A proline, its side chain locked into a ring, sits in a loop beside strands rich in nonpolar residues. It belongs to the target, an alpha-L-arabinofuranosidase C-terminal domain-containing protein from Parabacteroides, and the binder is a nanobody. Every structure and binding effect here is predicted rather than measured.

Target sequence: MEYEYTYQPVIRHYAVSGYDKQTNEVVIKLVNGENTPWNTSINLSNMKSVQSEGMQITLSGMDPDDENSYANPEKVVPVETVLKGIKPSFEMVCQPNSFTILRIPCER

Starting nanobody: QVQLQESGGGLVQAGGSLRLSCAASGNTSGINMMGWYRQAPGKEREFVAGIKDGVEDYADSVKGRFTISRDNAKNTVYLQMNSLKPEDTAVYYCAAFDSALLRMYWGQGTQVTVSS

Predicted structure:
Amino acid sequence: MEYEYTYQPVIRHYAVSGYDKQTNEVVIKLVNGENTPWNTSINLSNMKSVQSEGMQITLSGMDPDDENSYANPEKVVPVETVLKGIKPSFEMVCQPNSFTILRIPCER
Amino acid sequence: QVQLQESGGGLVQAGGSLRLSCAASGNTSGINMMGWYRQAPGKEREFVAGIKDGVEDYADSVKGRFTISRDNAKNTVYLQMNSLKPEDTAVYYCAAFDSALLRMYWGQGTQVTVSS
């Protein structure tokens, strides 16, 4: 019996982080490809220090059925806001159909 | 680092026109979107218009009146504002997004005042 695969390019949830040595910030990329809010936990306890404020850039309005909106979001406008109350371990909610970037000043 | 310099703001009567310019300098190789935001006194900063890879986007409040364009060779974005209304009065900020660094850059703003 052969069966047919349907390619599903939409990423449900994706998170990756790195450290920007030029700015001394942790940079976190969070992708929520679902139509529902994504409750996620951020753990920076391995840092020497974590500042209580950082920046959040949100790109929302992505179409979960359109692969190109995540790779080339033509109608997605960045919104930058101050992220307050940051602790070494905290929870946050990623909006439905969104790409969220956190830039958090930290010492390693 | 990217620096953004706005120009072209000023005082104009309702129904008039202004053209804003914003020149980007520094390490602009990762900039994939430029645009305009505005902030009126006592209000939150709001999106006005943006351009990414030749695709334009506008806030509903300015559609049909404002036109954004970009000169990629000069890394300069323009906002042609026609049929201006008193509610368009705000500080207008140029913004750029670097998709490689995942970082927003902002200009210092230029005042636009529309008198009735």

Numbering is sequential along each chain, not by an antibody scheme. Each step makes substitutions in the binder and compares the result with the incumbent, the best design so far.

## Step 1: Phe97Val

Problem. The starting design cannot be placed reliably, so CDR3's Phe97 has no known contacts. Does the Phe97Val variant hold the target more tightly?

Solution. Seemingly not; its predicted grip loosens. Its placement is also uncertain, so the comparison is tentative.

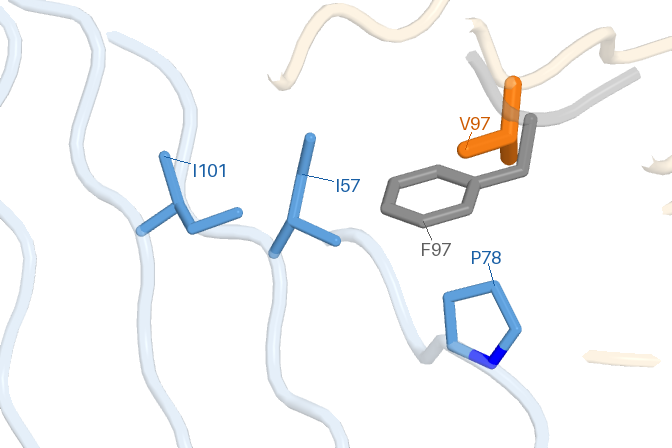
Phe97Val near target Ile57, Pro78 and Ile101, with the old side chain gray, the new one orange and target residues blue. Each close-up shows one of several predicted models, with close polar atoms joined by dashes; the text goes by what most predictions agree on, which may be fewer bonds.

## Step 2: Lys52Ile

Problem. Is Lys52Ile, removing a CDR2 charge with no established partner, likely to make the binder stickier?

Solution. No, it is predicted to be less sticky, though neither model is firm enough to show why.

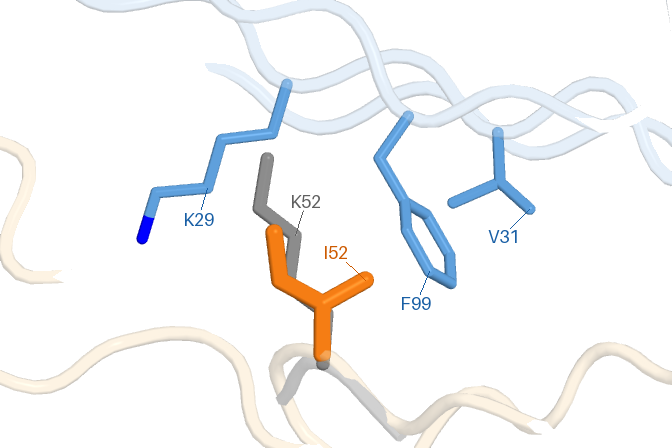
Lys52Ile near target Lys29, Val31 and Phe99, with the old binder overlaid on the new pose.

## Step 3: Arg103Asp

Problem. How does Arg103Asp, reversing a CDR3 charge whose surroundings are unknown, affect recognition of the target?

Solution. Predicted recognition suffers, with the binding position still unresolved.

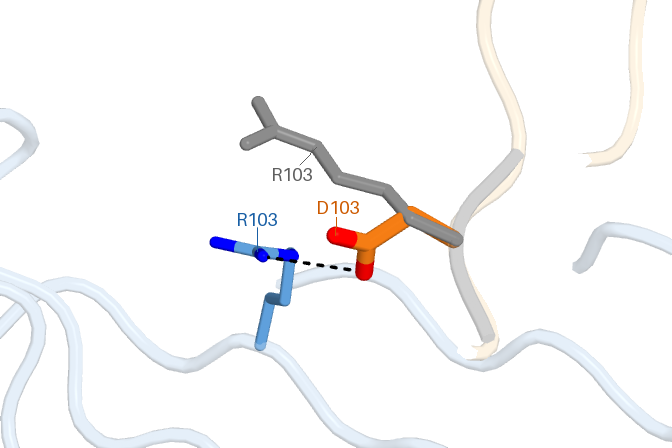
Arg103Asp near the target's own Arg103, with the old binder overlaid on the new pose.

## Step 4: Leu101Thr

Problem. CDR3's Leu101 also lacks dependable contacts. Does the smaller, more polar Leu101Thr tighten the hold?

Solution. Seemingly not; the computed grip loosens, and no trustworthy pose offers a reason.

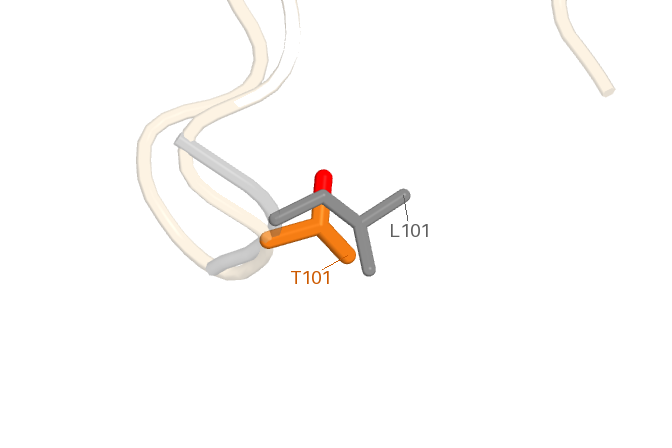
Leu101Thr, with no target residue close enough to draw.

## Step 5: Phe97Ile

Problem. Is Phe97Ile, trading the unplaced ring for a branched chain, likely to add stickiness?

Solution. No, stickiness is predicted to fall, again without a reliable pose. The starting design remains the incumbent.

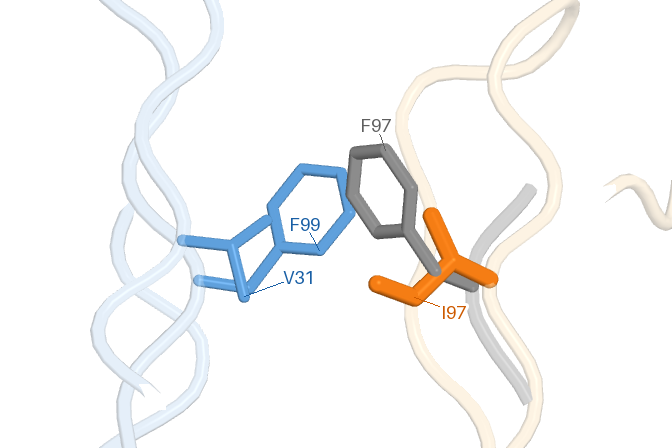
Phe97Ile near target Val31 and Phe99, with the old binder overlaid on the new pose.

## Step 6: Met33Phe

Problem. What does Met33Phe, at a CDR1 position with no assigned contacts, do for recognition?

Solution. Predicted recognition improves greatly, and this variant becomes the incumbent. A credible pose emerges, with Phe33 against target Val77 and Pro78. A rigid aromatic ring probably covers this nonpolar loop better than flexible methionine.

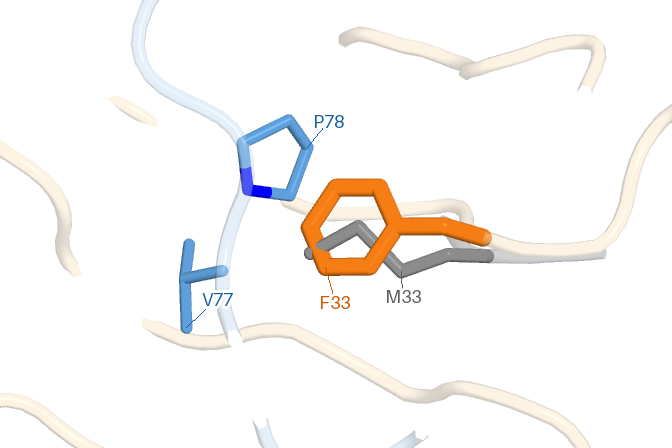
Met33Phe with target Val77 and Pro78.

## Step 7: Leu102Trp

Problem. CDR3's Leu102 rests on target Val27, Lys29 and Ile101, and makes a backbone hydrogen bond to target Arg103. Does Leu102Trp grip more tightly?

Solution. Seemingly not; the modelled grip loosens. Tryptophan keeps those contacts, but the binder's Arg103 now lies close to the target's Arg103. The extra bulk may push these positive charges together.

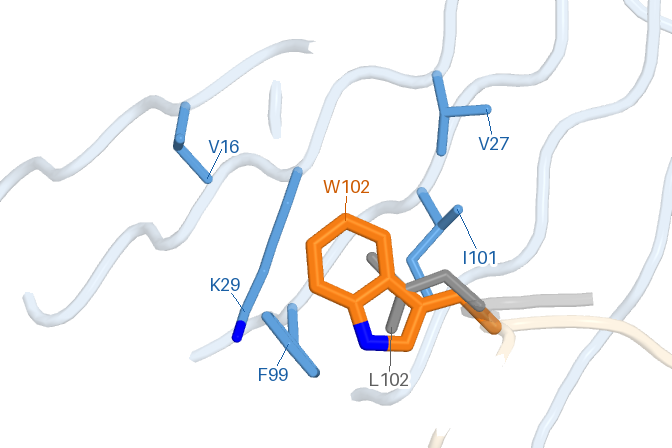
Leu102Trp with target Val16, Val27, Lys29, Phe99 and Ile101.

## Step 8: Met104Arg

Problem. CDR3's Met104 lies against target Ile57, Pro78 and Glu80. Is Met104Arg likely to be stickier?

Solution. No, it is predicted to be far less sticky, and the pose becomes unreliable. Despite the nearby glutamate, burying a charge against isoleucine and proline is probably costly.

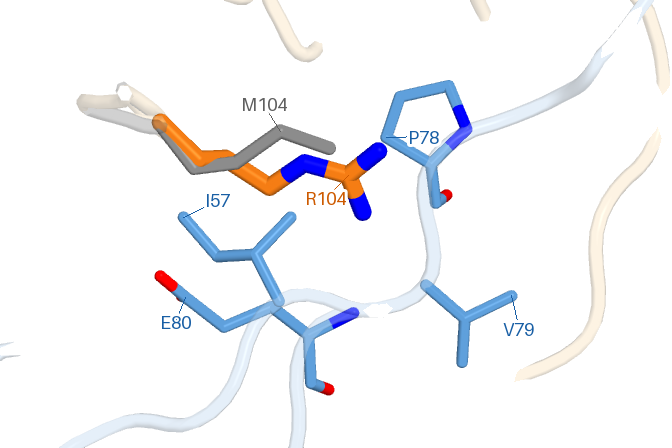
Met104Arg overlaid on the earlier pose, near target Ile57, Pro78, Val79 and Glu80.

## Step 9: Asp57Ser

Problem. CDR2's Asp57 touches target Val77. How does Asp57Ser affect recognition?

Solution. Predicted recognition improves, giving a new incumbent. Serine only grazes target Lys75 and Val77, while binder Phe47 gains contact with target Met62, and binder Phe97 with target Leu59. Removing a charge beside valine may let the surfaces settle together.

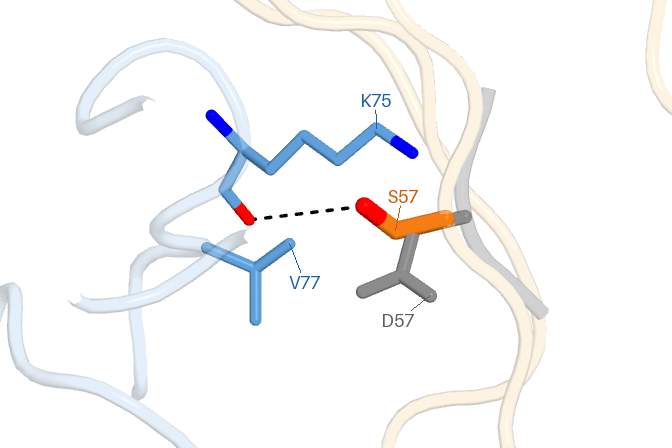
Asp57Ser with target Lys75 and Val77.

## Step 10: Arg103Glu

Problem. The binder's Arg103 leans on the target's Arg103. Does the Arg103Glu variant hold on more tightly?

Solution. Seemingly not; the predicted grip loosens sharply, and the binder loses its defined placement. Opposite charges ought to attract, so the contacts do not explain this.

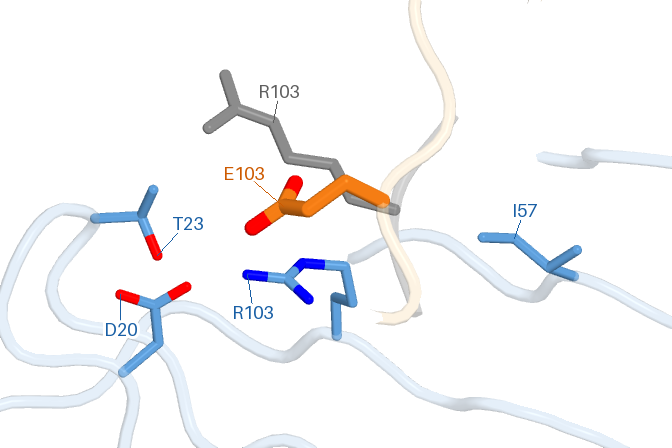
Arg103Glu overlaid on the earlier pose, near target Asp20, Thr23, Ile57 and Arg103.

## Step 11: Val55Ile, Leu101Thr and Leu102Val

Problem. CDR2's Val55 touches target Glu74. Binder Leu101 and Leu102 make backbone hydrogen bonds to target Arg103, and Leu102 also meets target Val27, Lys29 and Ile101. Are Val55Ile, Leu101Thr and Leu102Val together likely to add stickiness?

Solution. No, the combination is predicted to be less sticky. Ile55 and Thr101 keep their contacts, but Val102 loses target Val27 and Arg103. Binder Lys52 also loses its hydrogen bonds to the backbone of target Pro73 and Val76. These losses may matter, but no single substitution can be blamed.

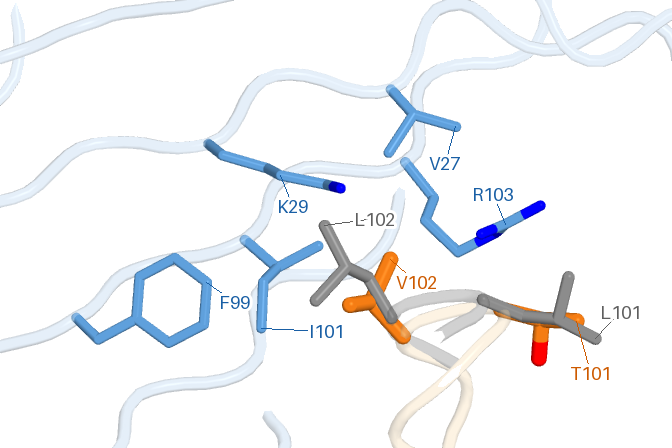
Leu102Val and Leu101Thr with target Val27, Lys29, Phe99, Ile101 and Arg103.

## Step 12: Ser57Phe

Problem. Binder Ser57 brushes target Lys75 and Val77. What does Ser57Phe do for recognition?

Solution. Predicted recognition suffers. The ring reaches target Pro73, Val76 and Val77, but binder Phe47 leaves target Met62, and binder Lys52 loses its bond to target Pro73. The added contact may come at the expense of fit nearby.

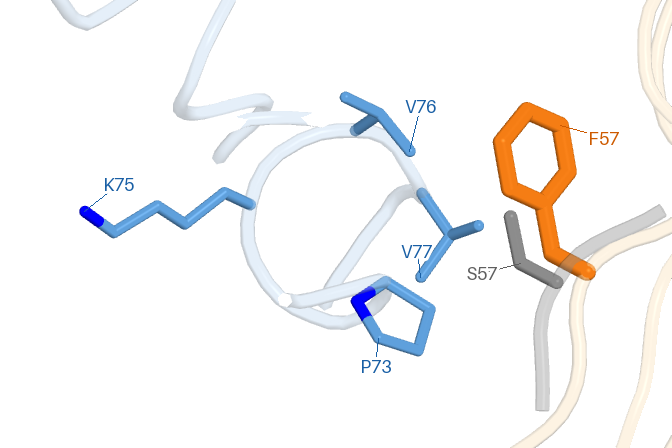
Ser57Phe with target Pro73, Lys75, Val76 and Val77.

## Step 13: Lys52Asn

Problem. Binder Lys52 hydrogen-bonds to the backbone of target Pro73 and Val76 and touches Glu74. Does Lys52Asn strengthen the hold?

Solution. Seemingly not; the computed grip stays similar, and the incumbent stands. Asparagine bonds to the backbone of target Glu74 instead, while binder Phe47 loses target Met62. A neutral hydrogen-bond donor apparently suffices here.

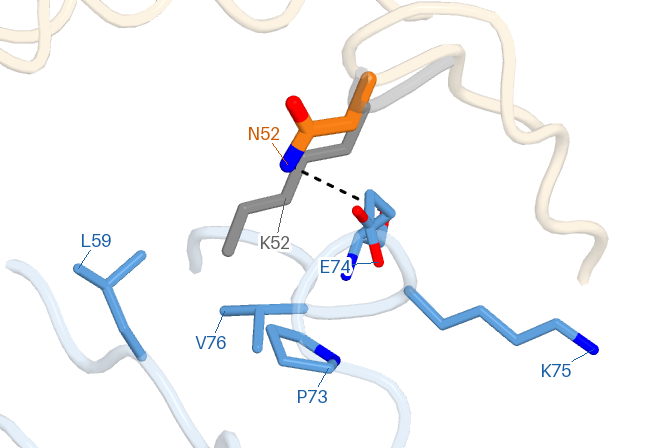
Lys52Asn with target Leu59, Pro73, Glu74, Lys75 and Val76.

## Step 14: Phe97Gln

Problem. Binder Phe97 nestles among target Ile57, Leu59, Pro78 and Ile101. Is Phe97Gln likely to be stickier?

Solution. No, it is predicted to be much less sticky, with no dependable pose. A polar amide probably suits this greasy patch poorly. The earlier, tentative results for valine and isoleucine suggest that the ring's size or shape matters too.

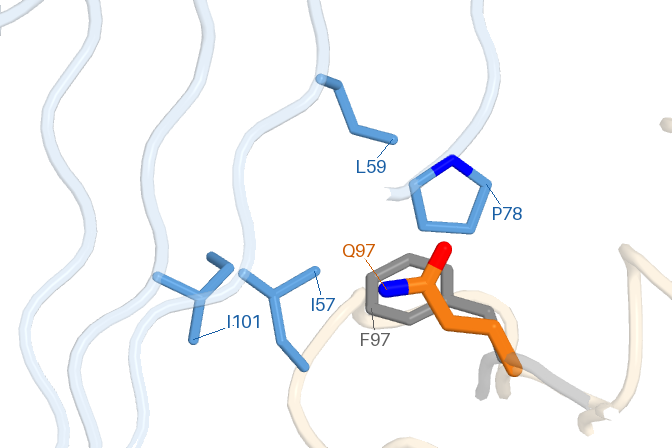
Phe97Gln with target Ile57, Leu59, Pro78 and Ile101.

## Step 15: Leu101Glu

Problem. Binder Leu101 meets target Arg103 only through a backbone hydrogen bond. How does Leu101Glu affect recognition?

Solution. Predicted recognition looks essentially the same, so the incumbent stays. The bond survives, suggesting that the side chain contributes little directly. The binder contacts lost in step 12 disappear here too, so they cannot alone explain that decline.

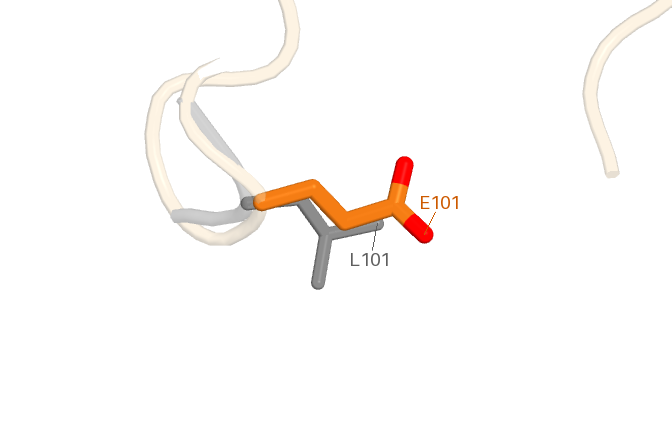
Leu101Glu, with no target residue close enough to draw.

## Step 16: Ser57Tyr

Problem. Binder Ser57 still only skims target Lys75 and Val77. Does Ser57Tyr tighten the grip?

Solution. Seemingly not; the predicted grip stays similar, and serine is retained. Tyrosine lies against target Val76 and Val77, while binder Phe47 loses target Met62. A ring can evidently fit, but why tyrosine fares better than phenylalanine is unclear.

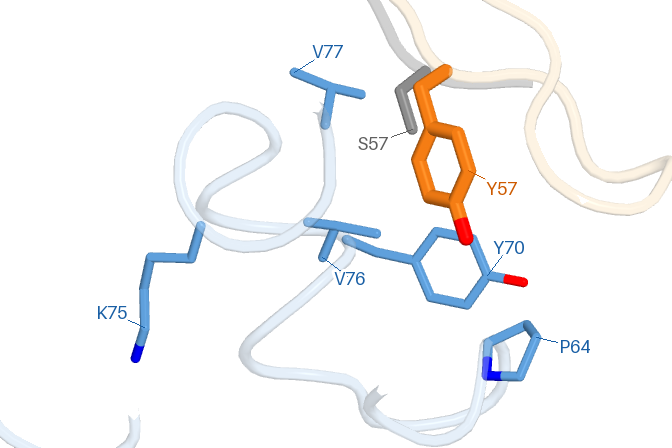
Ser57Tyr with target Pro64, Tyr70, Lys75, Val76 and Val77.

## Step 17: Lys52Arg, Leu102Val and Arg103Glu

Problem. Binder Lys52 engages target Pro73, Glu74 and Val76; binder Leu102 meets target Val27, Lys29, Ile101 and Arg103; and the two Arg103 residues touch. Are Lys52Arg, Leu102Val and Arg103Glu together likely to add stickiness?

Solution. Yes, the binder is predicted to be stickier, and it becomes the incumbent in a shifted pose. Arg52 touches target Leu59 and hydrogen-bonds to the backbone of Ser60 and Val76. Val102 rests on target Lys29, Phe99 and Ile101, and Glu103 forms a salt bridge with that lysine.

Elsewhere, binder Arg45 pairs with target Glu80, which binder Met104 leaves. Binder Phe47 trades target Met62 for Pro73, binder Phe97 gains target Phe99, and binder Leu101's backbone bonds to target Lys29 instead of Arg103. Since Arg103Glu alone fared far worse, the benefit probably depends on the combination and its new pose.

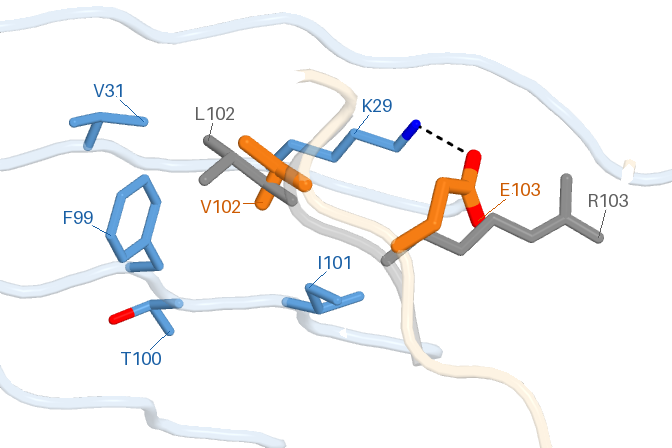
Leu102Val and Arg103Glu with target Lys29, Val31, Phe99, Thr100 and Ile101, with the old binder overlaid on the new pose.

## What the target wants

The best design carries Met33Phe, Lys52Arg, Asp57Ser, Leu102Val and Arg103Glu. It has a confidently modelled interface and is predicted to bind far better than the start.

Final nanobody: QVQLQESGGGLVQAGGSLRLSCAASGNTSGINFMGWYRQAPGKEREFVAGIRDGVESYADSVKGRFTISRDNAKNTVYLQMNSLKPEDTAVYYCAAFDSALVEMYWGQGTQVTVSS

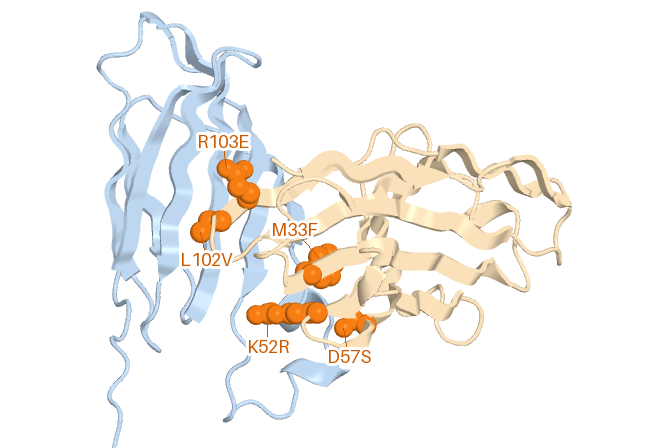
The final complex, with the target pale blue, the binder pale orange and side chains that differ from the start as orange spheres.

The predictions favor nonpolar cover around target Pro78: binder Phe33 over Val77 and Pro78, Phe97 across the neighboring strands, and Met104 beside Ile57. Binder Phe47 and Val102 extend this cover.

Around that core, they favor a hydrogen-bond donor at binder position 52 to meet the target's backbone, and an uncharged, polar residue at 57. In the final pose, binder Glu103 and Arg45 complement target Lys29 and Glu80, while framework Tyr37 bonds to the backbone of target Pro78 and framework Trp106 rests on Glu80. Binder position 101 works through its backbone and tolerated glutamate in the earlier pose.

The predictions disfavor replacing binder Phe97 with smaller or polar residues, arginine at 104, tryptophan at 102, phenylalanine at 57, and reversing the charge at 103 without accompanying substitutions.